# Design review: a nanobody against a Lachnospiraceae YlbF family regulator

The nanobody covered a largely helical surface of its target, the YlbF family regulator from a Lachnospiraceae bacterium. On this face, an acidic stretch lay alongside exposed tyrosines, aliphatic side chains and arginines. All structures and outcomes described here were predicted by computation, and none was measured.

Target sequence: MLSDTLTKTARAVSEAIRQTQEYKDYIGQKKLVRANRETSHLIERARYIQEKLMEIPENDRNSDYADSLQDEYEELTENTAVYDYIRAESLYMTMVQETIGTIVEDIDIEL

Starting nanobody sequence: DVQLQASGGGSVQAGGSLRLSCVASQNLDDFLLLGWYRQVPGSQRERVALILLQLTFYAGSVEGRFTISRDNAKNSIYLQMNNLKPEDSAVYYCRASGRRGYWGQGTQVTVSS

The two are predicted to dock like this:
């Protein structure tokens, strides 16, 4: 069970995150994507490609398969709606990761 | 419109090193893909090194010898090339791709036996 102090402080961090431009941009882009089936489909494909690229062992990253995935990803991001969503998502996730990193930096924990 | 300025090429003996630089006219966070390509006359450009978000990819022929990196504060992408071979001789182009793909003007690398 979390202490009252930790609960209150954690809620304050979440509130601060929701006030950032990164959060507002990301939420706006999610709404636009949910309203457009074609854009949603393209983003699902882009996310699939990201997952596959991340699954490729470092020794196999020079394959024709990896090159094909990179080419397709680049083609998908030429679509403005796809680009806007992916960029907004990336910036938001980076900000969240940095926030979590700051929290754990001095508390002797391995993630 | 985005401009990419590549530099750092030159002539070097086999086994030598070079560091290529590419300065973008805007923040690198606007791009989803950053990379270095090379081209020998009469051939297509080939991907040498790529940053896709947080992952790096290298052509097999340069793996272990080349390192791609970025410096967001300087809007710059780098390619550190070690243990250079004559077959690395080419014009090297940087690429930044986001809403559109952009190419640098190229910088010549020549490796002598």
């Amino acid at each position: 069970m979390l202490s009252d102090t930790l609960t209150k402080t954690a809620r304050a961090v979440s509130e601060a995150i929701r006030q950032t431009q990164e959060y507002k941009d990301y939420i706006g882009q999610k709404k636009l994507v949910r309203a457009n089936r074609e854009t949603s489909h393209l983003i699902e494909r882009a996310r699939y490609i990201q997952e596959k690229l991340m699954e490729i062992p470092e020794n196999d990253r020079n394959s024709d398969y990896a090159d094909s995935l990179q080419d397709e990803y680049e083609e998908l991001t030429e679509n403005t709606a796809v680009y806007d969503y992916i960029r907004a998502e990336s910036l938001y996730m980076t900000m969240v990761q940095e926030t979590i990193g700051t929290i754990v930096e001095d508390i002797d924990i391995e993630l | 419109d985005v401009q990419l300025q590549a530099s750092g090429g030159g002539s070097v003996q086999a086994g030598g090193s070079l560091r290529l630089s590419c300065v973008a006219s805007q923040n690198l966070d606007d791009f989803l893909l950053l990379g270095w390509y090379r081209q020998v006359p009469g051939s297509q450009r080939e991907r040498v090194a790529l940053i896709l978000l947080q992952l790096t990819f290298y052509a097999g022929s340069v793996e272990g010898r080349f390192t791609i990196s970025r410096d967001n504060a300087k809007n710059s992408i780098y390619l550190q090339m070690n243990n250079l071979k004559p077959e690395d001789s080419a014009v090297y182009y940087c690429r930044a791709s986001g809403r559109r793909g952009y190419w640098g003007q190229g910088t010549q690398v020549t490796v002598s036996s």

Residues are numbered sequentially along each chain, without an antibody numbering scheme.

In the starting model, CDR1 placed L32 against target T77, Y83, I86 and R87, while binder D30 formed a salt bridge with target R87. The leucines and F57 of CDR2 covered target Q50, L53, M54, R61, Q70 and Y73. Framework R47 paired with target D67 and D71, and in CDR3, R95 and R99 paired with target E74 and D84, respectively. Each variant was built on and compared with the template, meaning the best design at that point. All mutations were in the binder.

## S to K at position 97

Mutating S to K at position 97 in CDR3 improved the modelled interface. Serine had hydrogen-bonded to target E74, whereas lysine lay against that glutamate and bonded to target T77. Its greater reach probably suited the site. Binder L53 and L55 also gained contacts with target L53 and R61, respectively. This variant became the template.

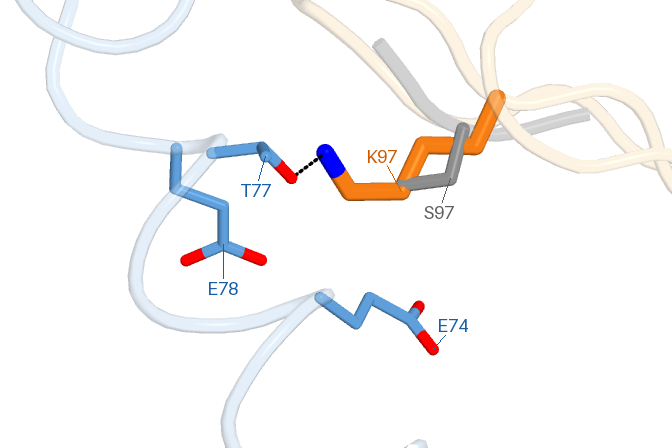
S to K at position 97 beside target E74, T77 and E78, with the old side chain in gray, the new one in orange and target residues in blue. Each close-up shows one of several predicted models, with close polar atoms joined by dashes; the discussion ignores those that don't recur across predictions.

## Y to R at position 58

Predicted affinity decreased sharply with Y to R at position 58, and the template was kept. The CDR2 tyrosine had only grazed target R61 and N62, and the variant could not be placed reliably. Repulsion from target R61 was one possible cause, but such slight contacts did not explain so large a loss.

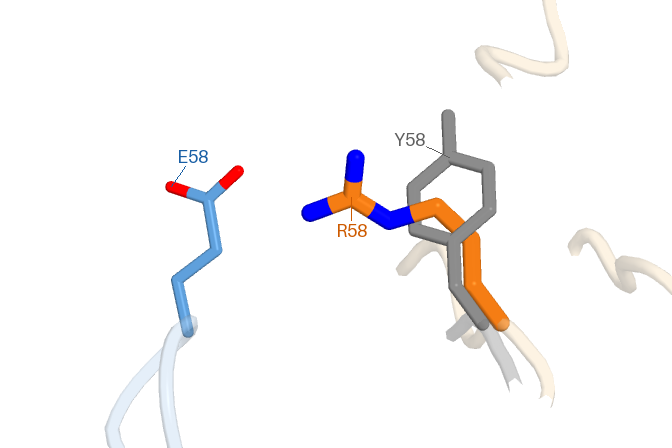
Y to R at position 58, shown with target E58.

## L to I at position 53

The variant with L to I at position 53 ranked lower and was dropped. Leucine had rested on target Q50 and L53, while isoleucine touched target Q50 and Y73. Binder L52 gained target Q70, but binder D29 lost its backbone hydrogen bond to target R87 and binder L55 left target R61. Branching nearer the backbone may have changed how the loops sat.

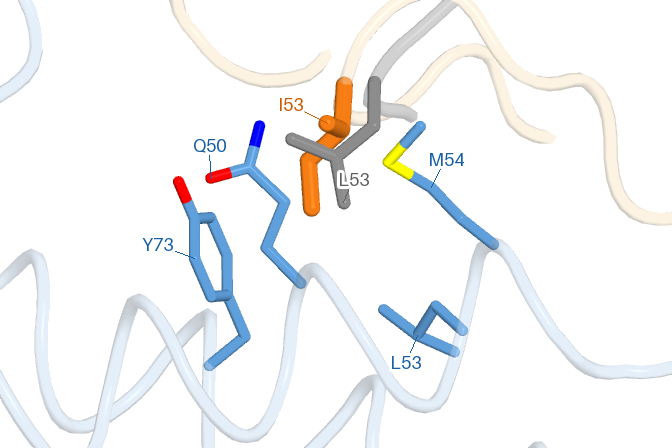
L to I at position 53 among target Q50, L53, M54 and Y73.

## G to P at position 98

G to P at position 98 was predicted to destabilize the complex and was not retained. Glycine had made only marginal contact with target T77 and Y83, and the proline variant had no dependable binding geometry. The loop may have needed glycine's flexibility or small size.

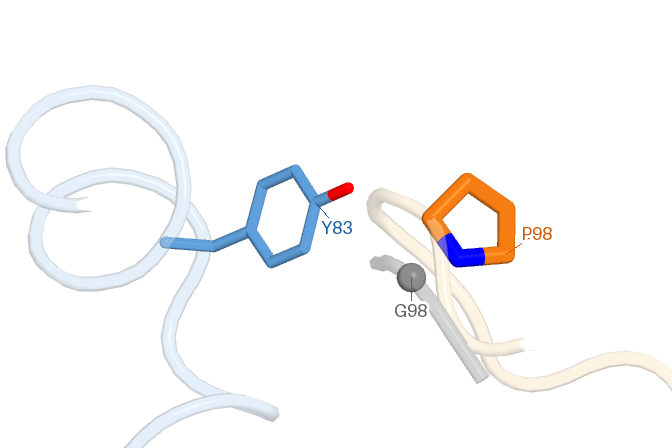
G to P at position 98 near target Y83.

## L to I at position 28, D to S at 30 and K to T at 97

Together, L to I at position 28, D to S at 30 and K to T at 97 had a negative predicted effect, so the template stayed. Binder L28 had lacked a consistent partner, but D30 had bonded to target Y83 and R87, and binder K97 to target T77. Shortening these charged residues may have mattered, though the new complex was too uncertain to show it.

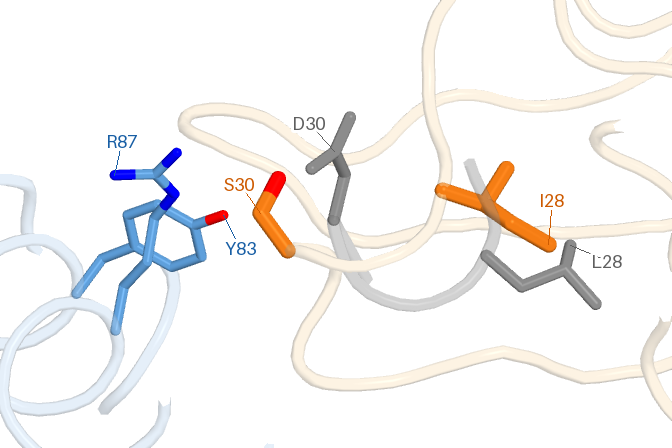
D to S at position 30 and L to I at position 28, with target Y83 and R87.

## R to F at position 99

R to F at position 99 left predicted affinity essentially unchanged and was not adopted. Phenylalanine gave up the salt bridge to target D84, stayed against Y83 and added contacts with target E78 and T80. Binder D30 lost its backbone bond to target Y83, and binder L32 lost target I86. The added packing apparently offset these losses.

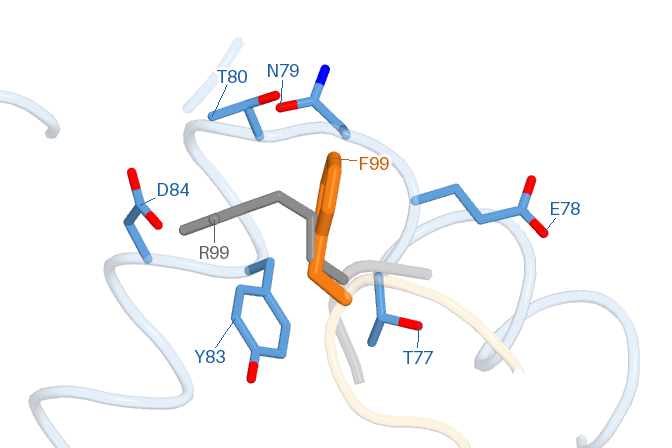
R to F at position 99, with target E78, T80, Y83 and D84.

## D to N at position 29, T to I at 56 and G to F at 98

The modelled interface deteriorated with D to N at position 29, T to I at 56 and G to F at 98, and all were discarded. Binder D29 and T56 had used their backbones to bond to target R87 and R61, respectively. Bulk replacing glycine near target Y83 was a plausible problem, but no trustworthy structure emerged and no mutation was isolated.

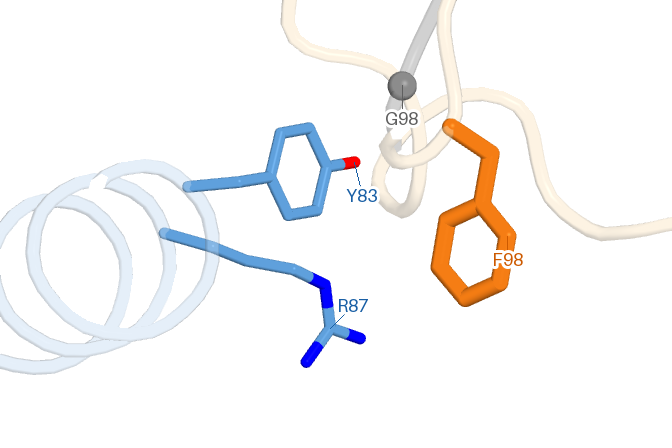
G to F at position 98, with target Y83 and R87.

## L to F at position 32, L to T at 53 and T to D at 56

A variant combining L to F at position 32, L to T at 53 and T to D at 56 ranked far lower and was set aside. Its placement was unresolved. In the template, L32 had nestled among target T77, Y83 and I86, where a ring might have been crowded. Threonine at 53 also offered less nonpolar surface to target Q50 and L53.

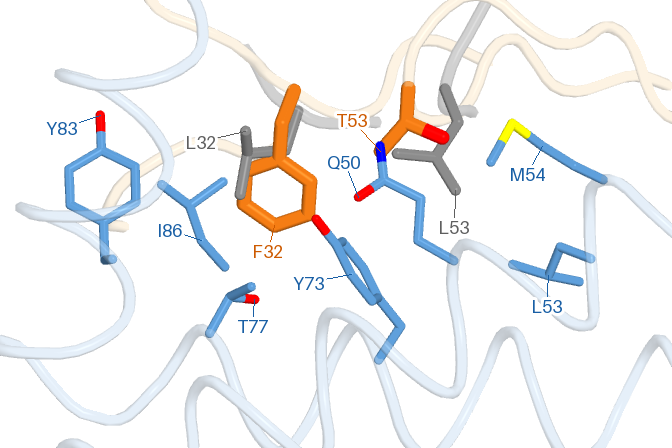
L to F at position 32 and L to T at position 53, with target Q50, L53, T77, Y83 and I86.

## K to L at position 97

The predicted effect of K to L at position 97 was neutral, and lysine was kept. Leucine lost the hydrogen bond to target T77 and only skimmed the nearby surface. However, binder Y37 and R47 gained polar contacts with target E74, and binder L53 reached target M54. These may have compensated, and a positive charge at 97 did not appear essential.

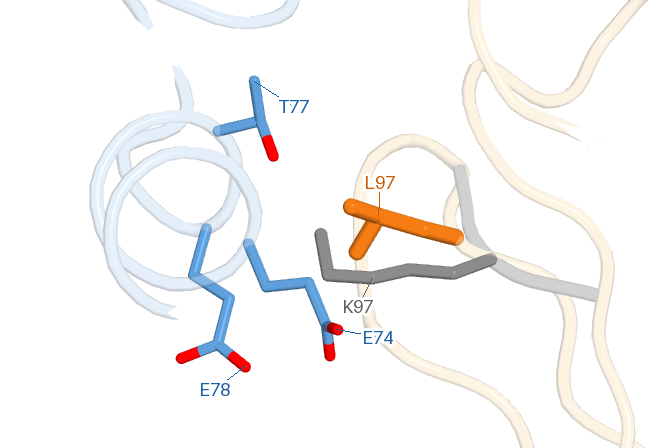
K to L at position 97 beside target E74, T77 and E78.

## K to R at position 97

Predicted affinity increased with K to R at position 97. Arginine kept the hydrogen bond to target T77, lay against it and also bonded to the backbone of target E74 and T77. Its guanidinium group can donate in several directions, which probably helped. Binder R47 gained a salt bridge to target E74 and binder R99 reached target T80, although binder L32 lost target I86. R97 entered the template.

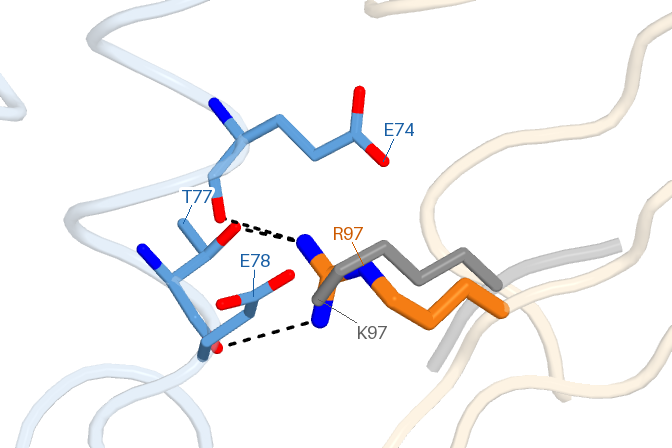
K to R at position 97 beside target E74, T77 and E78.

## R to T at position 97

With R to T at position 97, the modelled interface deteriorated, so arginine stayed. Threonine seemed too short to reproduce arginine's hydrogen bonds and merely brushed target T77, E78 and Y83. Binder L32 and L33 gained packing, while binder L53 and R99 lost some.

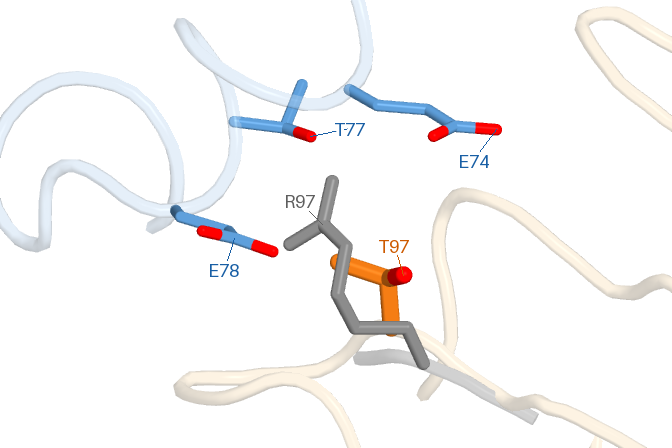
R to T at position 97 beside target E74, T77 and E78.

## F to L at position 57 and R to F at 99

Pairing F to L at position 57 with R to F at 99 was predicted to destabilize the complex greatly, and neither was kept. No reliable arrangement was found. Binder F57 had covered target L53, R61 and Q70, while binder R99 had engaged target T80, Y83 and D84. Because F99 had been neutral alone, suspicion fell on losing the ring at 57, although the template had since changed.

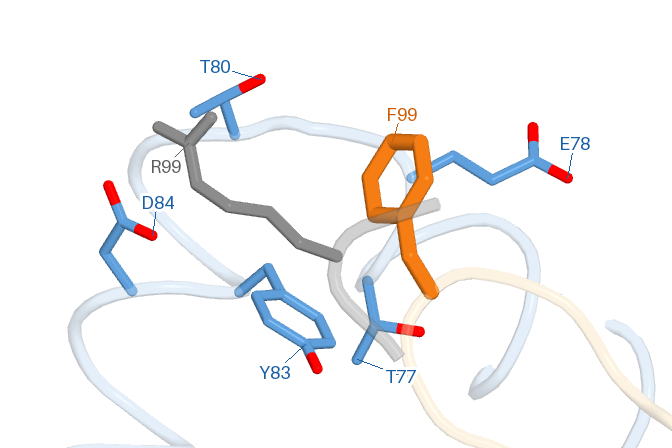
R to F at position 99, with target T77, E78, T80, Y83 and D84.

## L to R at position 33 and L to F at 55

L to R at position 33 with L to F at 55 had a strongly negative predicted effect, and the template stood. Binder L33 had lain against target E74, and binder L55 against target M54 and R61. The new contacts could not be established. Arginine might have been hard to bury even beside a glutamate, or the ring at 55 too bulky.

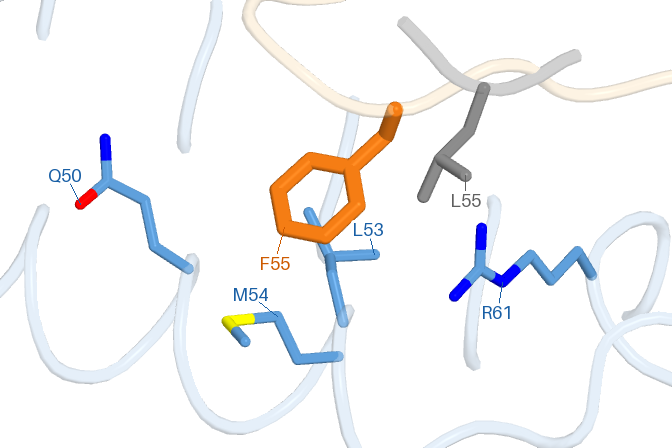
L to F at position 55, with target Q50, L53, M54 and R61.

## L to M at position 33 and Y to H at 58

The variant carrying L to M at position 33 and Y to H at 58 ranked higher and became the template. Methionine kept the contact with target E74 and added Y73, plausibly because its flexible, sulfur-containing chain fitted against the ring. Histidine, like tyrosine, stayed at the fringe of target R61 and N62. The visible change was at 33, but the contributions were not separated.

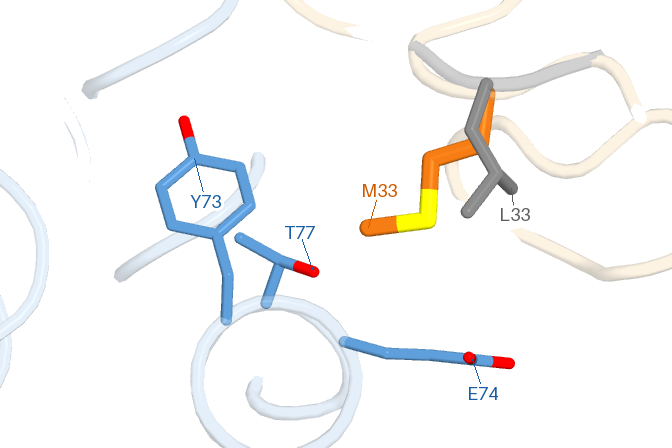
L to M at position 33, with target Y73, E74 and T77.

## L to N at position 55, R to K at 97 and R to N at 99

L to N at position 55, R to K at 97 and R to N at 99 were jointly predicted to stabilize the complex, and all were carried forward. Binder N99 traded the salt bridge to target D84 and a backbone bond to Y83 for hydrogen bonds to target T80 and the backbone of T77 and E78. A short amide probably suited these nearby polar groups. Binder K97 still bonded to target E74 and T77, and binder N55 kept target M54 but lost R61.

The nanobody also shifted. CDR1 gained contacts with target Y83, I86 and L91, while binder R47 lost its bonds to target E74 and the D67 backbone, and binder L53 left target Q50. No single mutation could be credited.

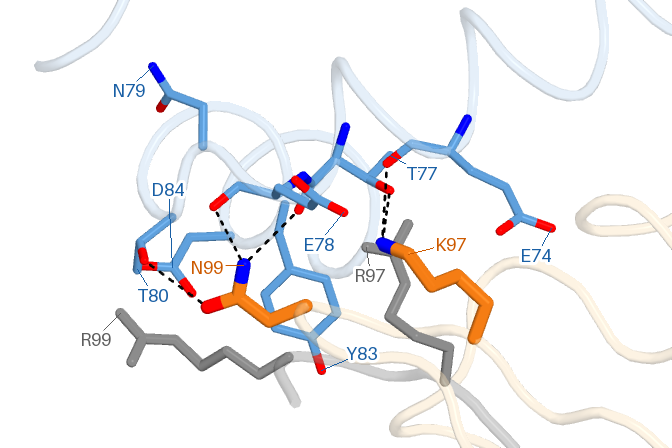
R to N at position 99 and R to K at position 97, with target E74, T77, E78, T80, Y83 and D84.

## R to N at position 95

R to N at position 95 decreased predicted affinity steeply and was rejected. Arginine had formed a salt bridge with target E74, whereas the shorter, neutral asparagine found no lasting partner. Among other losses, binder K97 released target T77 and binder E63 released target R61. Binder R47 picked up target E74, but apparently could not substitute for R95.

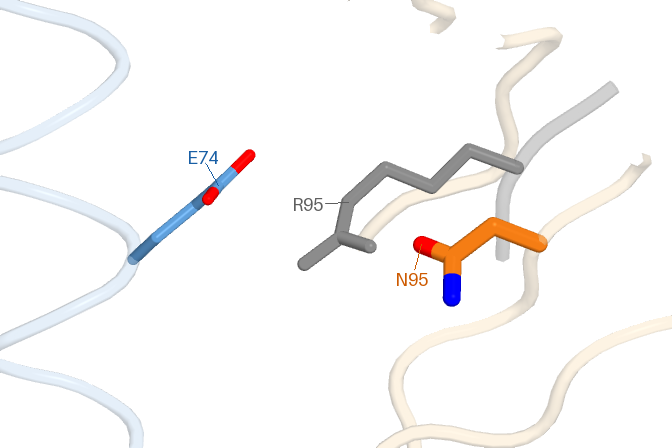
R to N at position 95, with target E74.

## D to S at position 30 and L to R at 53

The modelled interface deteriorated severely with D to S at position 30 and L to R at 53, leaving the template in place. Serine preserved the backbone bond to target Y83 but lost the salt bridge to R87. Arginine exchanged leucine's contact with target I86 for bonds to target Q50, E89 and S90. Binder Q54 lost its bond to target S90. The new polar contacts seemingly did not repay what was lost.

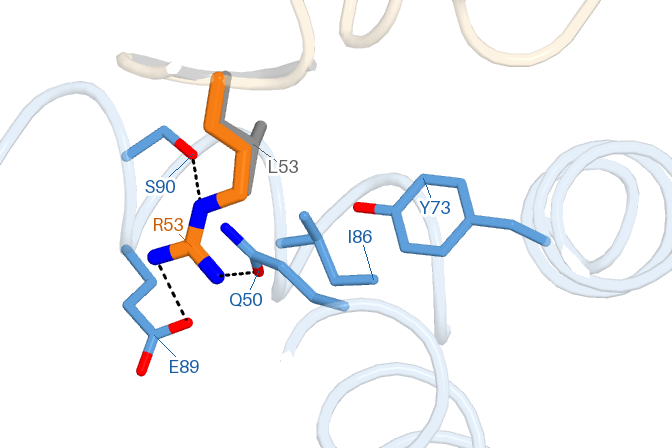
L to R at position 53, with target Q50, I86, E89 and S90.

## M to F at position 33

The variant with M to F at position 33 ranked lower, so methionine remained. Both side chains touched target Y73 and E74, and only the contact between binder L52 and target Q50 disappeared. The contacts explained little, though a rigid ring may have fitted less comfortably.

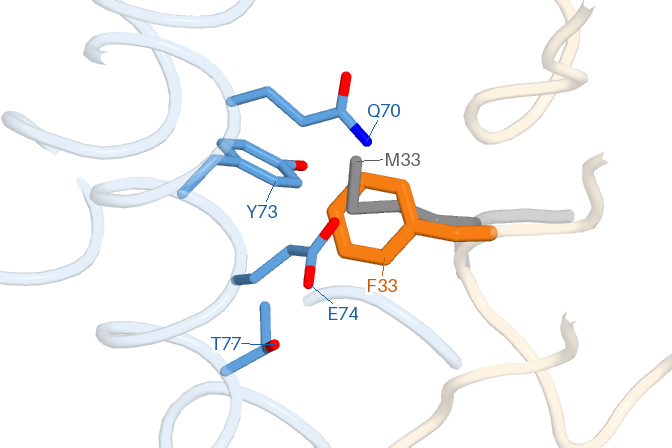
M to F at position 33, with target Q70, Y73, E74 and T77.

## L to Y at position 52, N to F at 55 and G to L at 98

A large decrease in predicted affinity followed L to Y at position 52, N to F at 55 and G to L at 98, and none was kept. Tyrosine bonded to target Q70 but left Q50, phenylalanine added target L53, and leucine settled against target Y83. Despite further gains elsewhere, binder D29, M33 and R47 lost interactions with target L91, Y73 and Q70, respectively. The added bulk may have disturbed the overall fit.

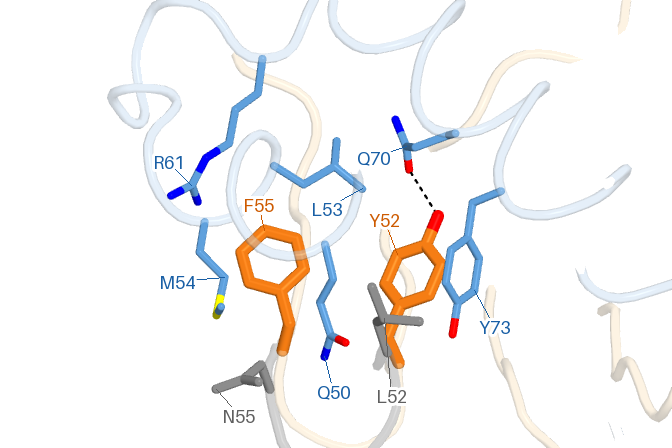
L to Y at position 52 and N to F at position 55, with target Q50, L53, M54, Q70 and Y73.

## The final design

The best design carried L to M at position 33, L to N at 55, Y to H at 58, S to K at 97 and R to N at 99. It ranked far higher than the starting nanobody, and its interface was predicted with confidence.

Final sequence: DVQLQASGGGSVQAGGSLRLSCVASQNLDDFLMLGWYRQVPGSQRERVALILLQNTFHAGSVEGRFTISRDNAKNSIYLQMNNLKPEDSAVYYCRAKGNRGYWGQGTQVTVSS

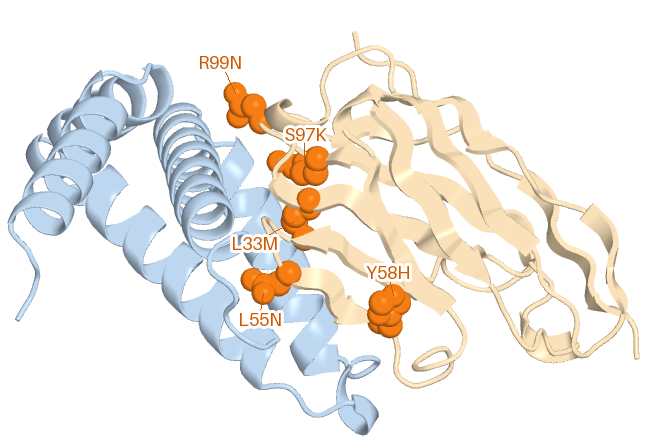
The whole final complex, with the target in pale blue, the binder in pale orange and side chains that differ from the start as orange spheres.

## What this target wants from a binder

The predictions favored arginines facing the acidic helix: binder R95 at target E74, the clearest requirement, and binder R47 at target D67 and D71, which was never mutated. Position 97 did best with a long side chain, with lysine or arginine able to bond to target T77. Position 99 did not need its charge, and asparagine fitted beside target T80.

Around these polar contacts, the favored models had binder L32 against target Y83 and I86, a flexible methionine at 33 against target Y73, leucines at binder 52 and 53, and an aromatic ring at 57 over target L53 and M54. They also kept binder D30 paired with target R87. Support for positions 30, 32, 52 and 57 came only from contacts and combined mutations.

The predictions disfavored asparagine at binder position 95, threonine at 97, arginine at 58, isoleucine at 53 and phenylalanine at 33. Every variant that replaced binder G98 or L53 ranked lower, and larger side chains offered no predicted benefit merely by adding contacts.